Substitutions in a minibinder against PTS sugar transporter subunit IIA

The target is PTS sugar transporter subunit IIA from a Spirochaetales bacterium.

Target sequence: MTLTDALERDYIKVPLQARTKNAIIEELVEVLIKNRPTYNHEEILSAVLAREVLGSTGLADGVAIPHAKTAAVDKIALVMGITPEPIDFKAQDGKGSQLFFLVLAPEKESSAYIELLASIARATSSSVVRRLMVKAHTPDEVLQLLLD

Starting binder sequence: MSEIERFLELIQKILDELEEENEEEFKEFVIELLELAVKDAEDYFDETAEDIVETYKEKSEGEMDEDLFDELYEFMYENRGNTKLFKILINILR

A model of the two together, with the target as the first chain:
């Protein structure tokens, strides 16, 4: 599963309103639940927050990929969000994060999950793309930048 | 970001060759190598990592392409001492 396969307009929120790590995660989960209302909100939120406690999912260069493997989802789900200012996600490079990719996967989909993460890393590897992304105002602008 | 991308693409290639039931054992093996690389910094990686790799190769008995395995080892060696990178990779896999 690639980023092109996974990313949908209704799963993109620009801008995110939250300004702290846990609030960002909660806001992204709310987008997921809005689009998949049969999913258990508390179970998913708990899974992502518990995973984050084990180690920060702030990657590098302003990109963070909060994620969890959980039986609460029946297929891989991707939600994307952008903050107008950098947020401290405790990234190992010491930089604040602005591009957020929430990924939920069933417990036994390691290959598809890793493929999606590789696709996200590839799409966000260009500093020009990252700079344009943080200036995006609509989900359509995000799709245009990531899928072209 | 480029080393993260390279790592994830390599892991994806290896996982694509494994049976689904063997994917978690492989991920645990890679996490073990990364944790060693973080703990050992630069001094122990070559010696102890070789033991871990050889143990996994014996258990896997040809489930994984040897060239891909060598690429994984070379990636770890080329980035030895980069504990920030290895911590990121652990957090991605875990």
């Amino acid at each position: 599963m690639t980023l092109t396969d996974a990313l949908e307009r209704d799963y993109i929120k620009v801008p995110l309103q939250a300004r702290t790590k846990n609030a960002i995660i909660e806001e992204l989960v709310e987008v997921l639940i809005k689009n998949r209302p049969t999913y258990n909100h508390e179970e998913i939120l708990s899974a992502v927050l518990a995973r984050e406690v084990l180690g920060s999912t702030g990657l590098a260069d302003g990109v963070a990929i909060p994620h969890a493997k959980t039986a609460a989802v029946d297929k891989i789900a991707l939600v994307m969000g952008i903050t107008p200012e950098p947020i401290d996600f405790k990234a190992q490079d010491g930089k604040g994060s602005q591009l957020f990719f929430l990924v939920l996967a069933p417990e036994k989909e390691s290959s598809a999950y890793i493929e999606l993460l590789a696709s996200i890393a590839r799409a966000t590897s260009s500093s020009v793309v990252r700079r344009l992304m943080v200036k995006a105002h609509t989900p359509d602008e995000v799709l245009q930048l990531l899928l072209d | 970001m480029s080393e993260i991308e390279r790592f994830l693409e390599l892991i994806q290639k290896i996982l694509d060759e494994l049976e689904e039931e063997n994917e978690e054992e492989f991920k645990e093996f890679v996490i073990e190598l990364l944790e060693l690389a973080v703990k050992d910094a630069e001094d122990y990686f070559d010696e102890t990592a070789e033991d871990i790799v050889e143990t996994y190769k014996e258990k896997s008995e040809g489930e994984m392409d040897e060239d891909l395995f060598d690429e994984l080892y070379e990636f770890m060696y080329e980035n030895r001492g980069n504990t920030k990178l290895f911590k990121i990779l652990i957090n991605i896999l875990r």

All structures and binding effects described here are computed predictions, and none has been measured in an experiment.

Round 1 makes three substitutions in the binder: M to W at position 1, L to T at position 15 and E to Q at position 23. The variant ranks lower than the starting design, which remains the baseline. W1 spreads over more of the target than methionine does, reaching V63, T124 and R130, and Q23 hydrogen bonds to the target's S111 backbone. In the binder's first helix, the smaller T15 loses contact with target S110. Reduced nonpolar packing there may outweigh the additions, though the three effects cannot be separated.

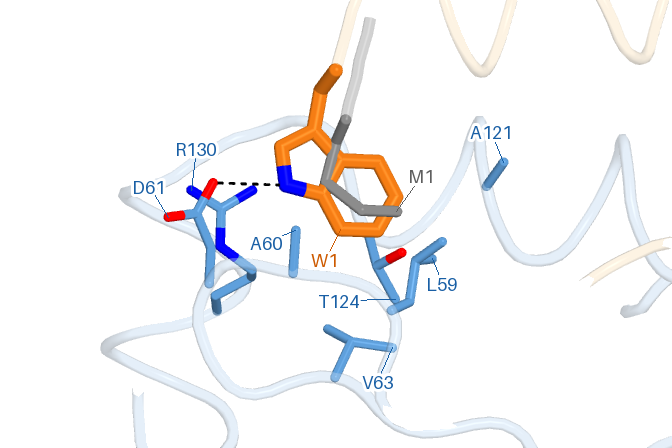
M to W at position 1 near target L59, D61, V63 and A121, with the old side chain gray, the new one orange and target residues blue. Each close-up shows one of several predicted models, with close polar atoms joined by dashes; only those that persist from model to model count as bonds in the text.

Round 2 tries L to Y at position 8 and E to Y at position 23, and comes out far behind in the prediction. In the baseline, L8 lies against target I114, L117 and A118, while E23 touches target S110. The variant cannot be placed reliably, so its contacts are unknown. One possibility is that tyrosine fits poorly on the nonpolar patch that holds leucine.

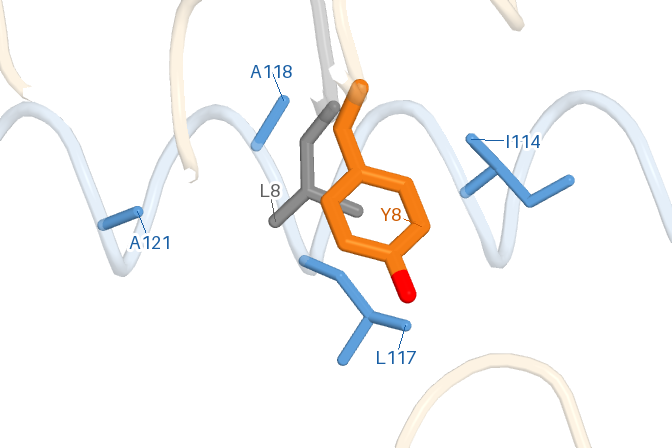
L to Y at position 8, with target I114, L117, A118 and A121.

Round 3 combines E to S at position 5, L to Y at position 15 and I to L at position 92. The set is predicted to be harmless but no better, so the baseline stays. Position 5 shifts from target R122 to A121, and Y15 keeps leucine's partners, target S110, S111 and I114. In the binder's fifth helix, L92 retains target L59 and adds L117. The packing is largely preserved, which fits the unchanged ranking.

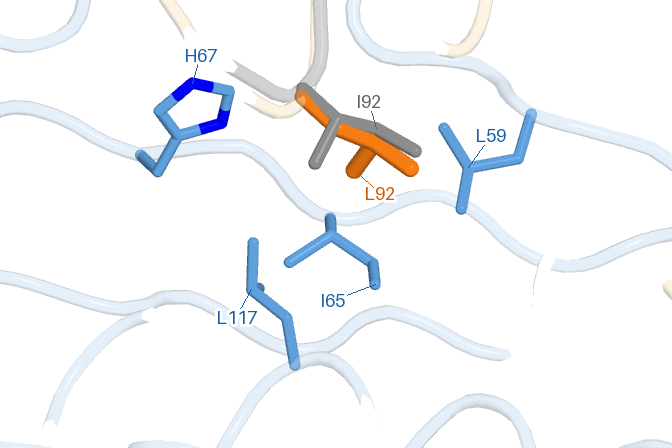
I to L at position 92, with target L59, I65, H67 and L117.

Round 4, with K to T at position 27 and I to G at position 92, is predicted to impair binding. T27 removes a positive charge from beside target K69 but gives up a hydrogen bond to target S110. G92 keeps the backbone hydrogen bond to target Y113, yet has no side chain to lay against L59. Either loss could contribute, and the backbone bond is probably only part of what position 92 supplies.

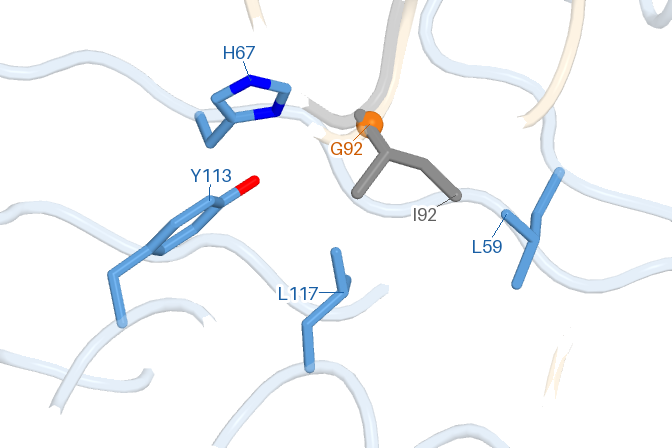
I to G at position 92, with target L59, H67, Y113 and L117.

Round 5 introduces I to Y at position 4, L to W at position 8 and E to T at position 23. It ranks lower, and no dependable bound arrangement emerges. The baseline's I4 rests on target L59, and its L8 on the target helix bearing L117 and A118. Large aromatic rings may crowd these sites, but there are no reliable new contacts to confirm that.

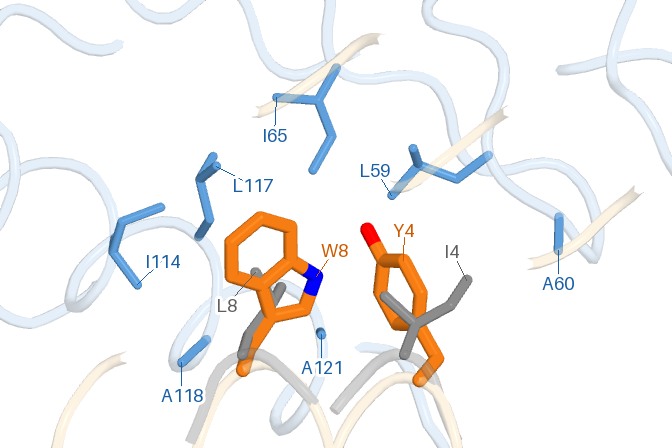
L to W at position 8 and I to Y at position 4, overlaid on the baseline's pose, with target L59, I114, L117 and A118.

Round 6 tests I to L at position 4 and L to Y at position 93. The variant ranks about level with the baseline and is not kept. L4 moves from target L59 to A121, and the binder's M1 loses its packing. Meanwhile, Y93 settles against target I114, which leucine only grazes. The gains and losses plausibly cancel.

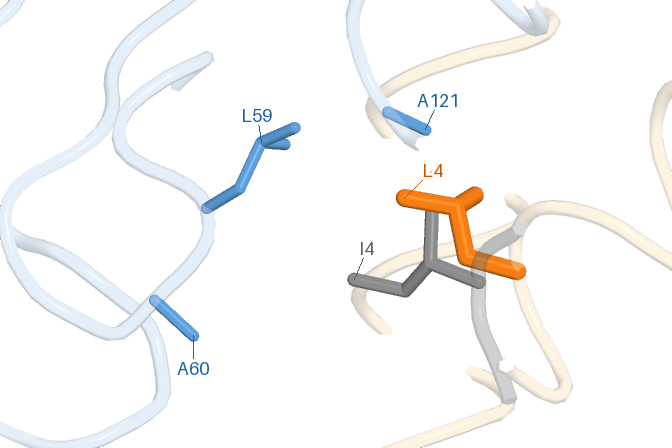
I to L at position 4, with target L59, A60 and A121.

Round 7 brings L to I at position 8, E to M at position 9 and L to M at position 15. This design is predicted to bind much more weakly, and its placement on the target is uncertain. Methionine cannot form the salt bridge that E9 makes with target R122. Isoleucine branches closer to the backbone than leucine and may fit differently against target L117 and A118. Neither explanation is tested alone.

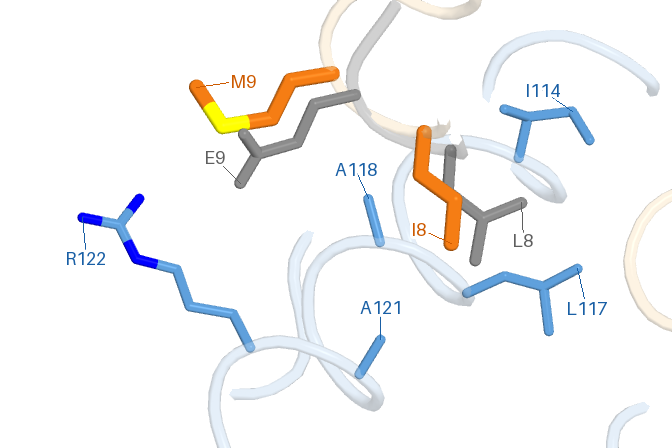
L to I at position 8 and E to M at position 9, with target I114, L117, A118 and R122.

Round 8 pairs L to M at position 15 with E to G at position 42. It comes out ahead in the prediction and becomes the baseline. M15 meets the same target residues as leucine, S110, S111 and I114, and its flexible chain may follow that surface more closely. The binder's E23 gains a hydrogen bond to the target's S111 backbone as D16 loses its bond to that serine. G42 sits in a loop without lasting target contact, though it could act indirectly. The result suggests that M15 alone does not account for round 7.

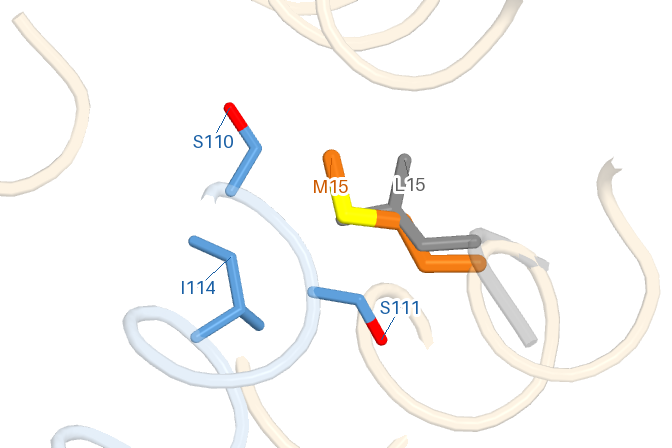
L to M at position 15, with target S110, S111 and I114.

Round 9 makes I to L at position 92 and R to Q at position 94. The pair is predicted to improve binding, and both are carried forward. L92 keeps the baseline's packing against target L59 and L117 and its backbone bond to Y113. Where R94 only brushes target R51 and H67, Q94 bonds through its backbone to R51, and the binder's N91 gains a backbone bond to H67. Removing a positive charge near R51 may let the tail settle. That would fit the neutral result with L92 in round 3, although neither substitution is isolated.

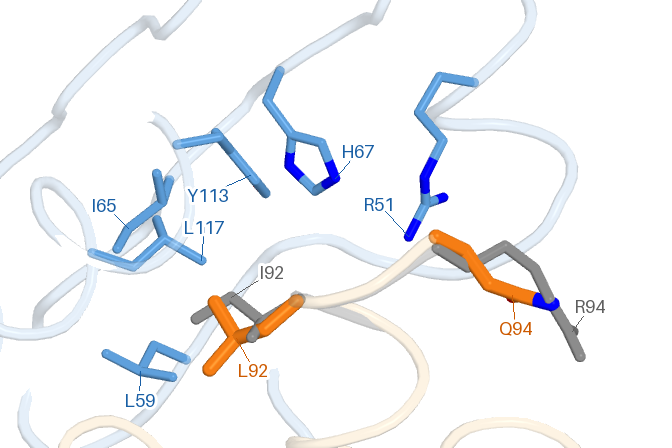
I to L at position 92 and R to Q at position 94, with target R51, L59, H67, Y113 and L117.

In round 10, Q to Y at position 12 and I to H at position 88 are together predicted to be harmful. Y12 adds a hydrogen bond to target E115, and H88 bonds to the target backbone at G58 and L59. The binder's L92 loses target L117, however, and M1 trades target A60 for V63. The contacts do not clearly explain the result, but added hydrogen bonds need not repay the cost of taking polar groups out of water.

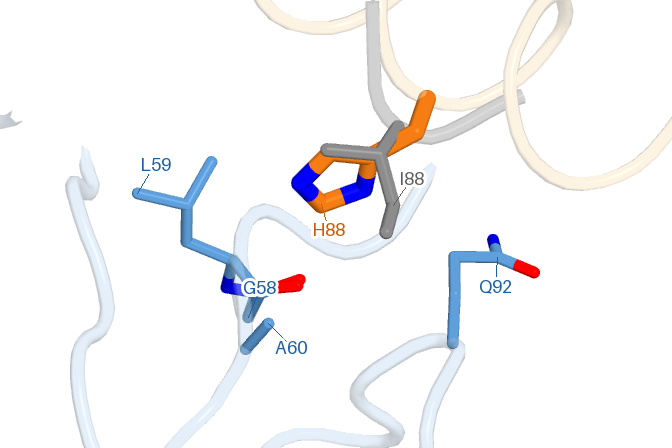
I to H at position 88, with target G58, L59, A60 and Q92.

Round 11 combines E to L at position 5, K to V at position 84 and I to E at position 88. The design is predicted to bind more tightly and becomes the baseline. L5 covers target A121 as well as R122, and V84 rests against target Q92, which lysine hardly reaches. E88 keeps contact with target L59 and Q92 but brings a negative charge near D93. The added nonpolar packing may drive the gain, with E88 either contributing or merely tolerated.

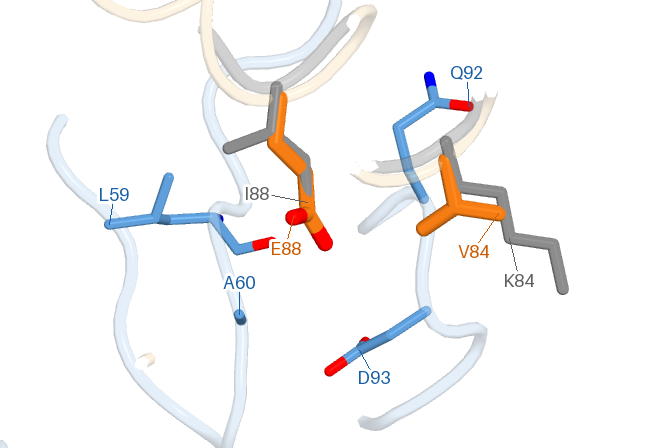
I to E at position 88 and K to V at position 84, with target L59, A60, Q92 and D93.

Round 12 tries E to M at position 9, E to L at position 24 and Q to V at position 94, and ranks lower. M9 gives up the salt bridge to target R122. In the binder's second helix, L24 loses both the salt bridge to target K69 and the hydrogen bond to S110. V94 still bonds through its backbone to target R51 and adds H67, so the missing charge pairs seem the likelier cause.

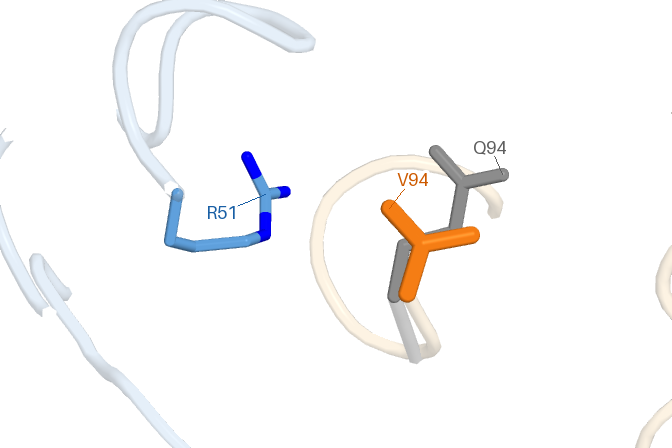
Q to V at position 94, with target R51.

With L to I at position 5 and L to T at position 92, round 13 falls far behind in the prediction. I5 keeps both target partners, A121 and R122. T92 preserves the backbone bond to target Y113 but loses L59 and L117, and the neighbouring N91 loses its bond to target H67. As with glycine in round 4, this suggests that position 92 needs a substantial nonpolar side chain.

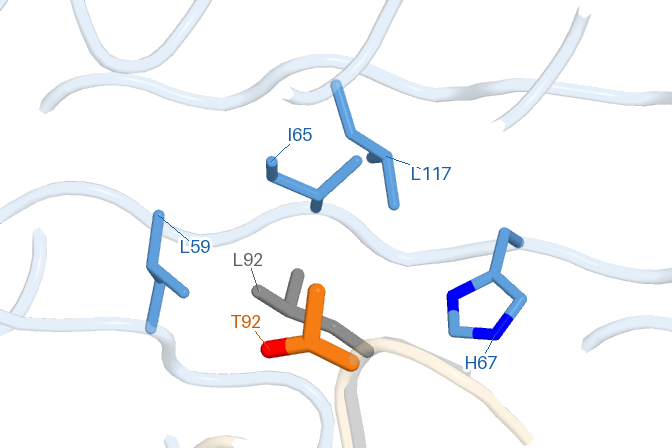
L to T at position 92, with target L59, I65, H67 and L117.

Round 14 introduces D to M at position 16, E to S at position 23 and L to Y at position 93. Together they are predicted to impair binding. M16, like aspartate, only skims target S111, while Y93 again meets target I114. S23 bonds to target S110 instead of the S111 backbone, and the binder's E20 also engages S110. The binder's E24 loses its links to target K69 and S110, so the rearrangement may cost more than it adds.

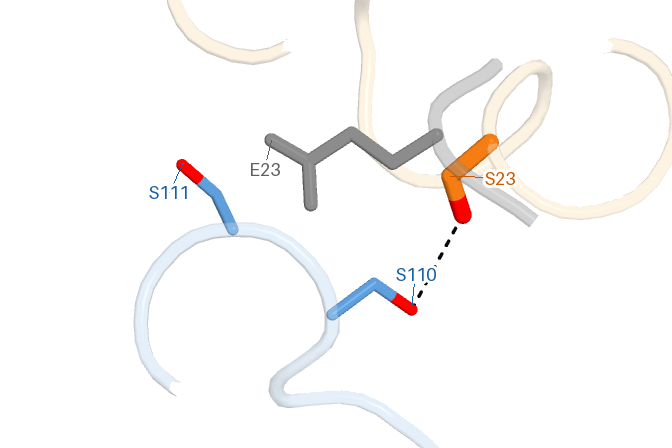
E to S at position 23, with target S110 and S111.

Round 15 tests I to L at position 4, E to Q at position 24 and E to N at position 88. The variant is predicted to bind more weakly. L4 still touches target L59, and N88 keeps its packing while adding a bond to the L59 backbone. Q24 is close to glutamate in size but uncharged, and it loses the target K69 salt bridge and S110 hydrogen bond. This again points to E24, although the binder's M1 and E23 also lose hydrogen bonds.

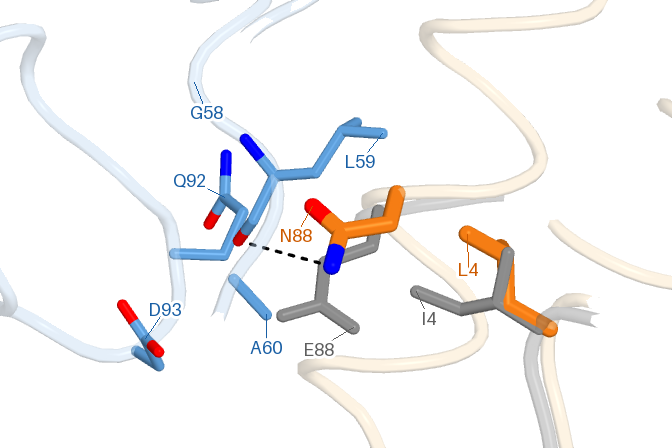
E to N at position 88 and I to L at position 4, with target L59, A60, Q92 and D93.

Round 16 pairs E to L at position 88 with N to H at position 91, and comes out behind in the prediction. L88 removes the like charge near target D93 but loses Q92. H91 lies against target R51, G55 and T57 and bonds to the G55 backbone, giving up asparagine's bonds to R51 and S56. The ring may suit this loop less well than the smaller amide, though the binder's M1 also sheds contacts.

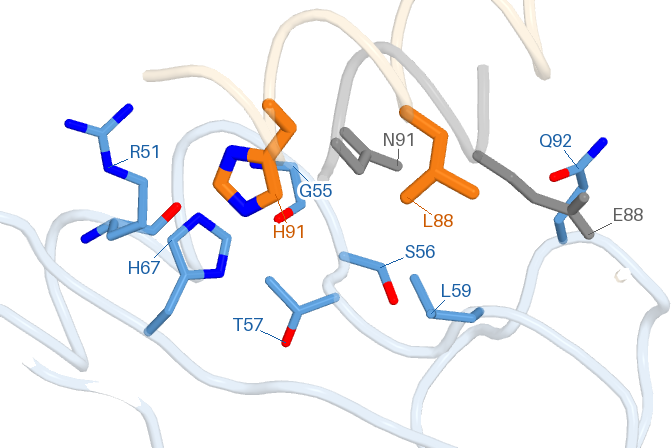
N to H at position 91 and E to L at position 88, with target R51, G55, S56, L59, H67 and Q92.

The best design overall is the one from round 11, which ranks far higher than the start and has a confidently predicted interface. It carries M15 and G42 from round 8, L92 and Q94 from round 9, and L5, V84 and E88 from round 11.

Final binder sequence: MSEILRFLELIQKIMDELEEENEEEFKEFVIELLELAVKDAGDYFDETAEDIVETYKEKSEGEMDEDLFDELYEFMYENRGNTVLFKELINLLQ

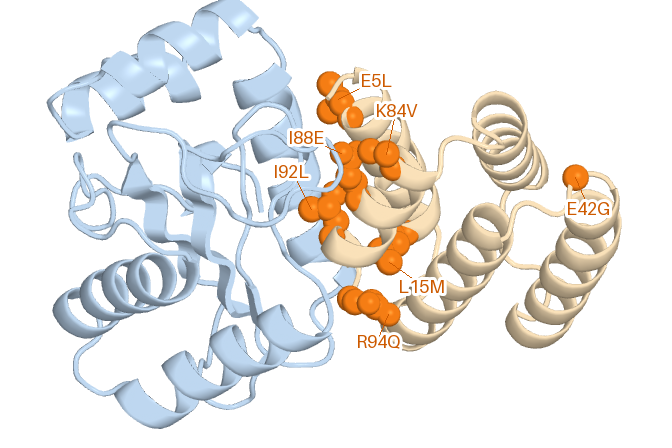
The whole final complex, with the target pale blue, the binder pale orange and the side chains that differ from the start as orange spheres.

Against this target, the predictions favor medium-sized nonpolar side chains over L59 and the helical face from I114 to A121. The binder supplies them through M1, I4, L5, L8, I11, M15 and L92. Leucine is the safest choice at position 8, since every variant that replaces it lacks a reliable placement. Position 92 suits leucine or isoleucine, and position 15 suits methionine, with leucine and tyrosine apparently tolerated.

Around that core, the predictions favor glutamates at binder positions 9 and 24 to pair with target R122 and K69. They also favor V84 against target Q92, N91 beside the target's S56 loop, and an uncharged residue at position 94 near target R51. Because every round changes several residues, these preferences remain inferences. The predictions argue against aromatic rings at position 8, glycine or threonine at position 92, removal of either salt bridge, and new hydrogen bonds that come at the expense of existing nonpolar packing.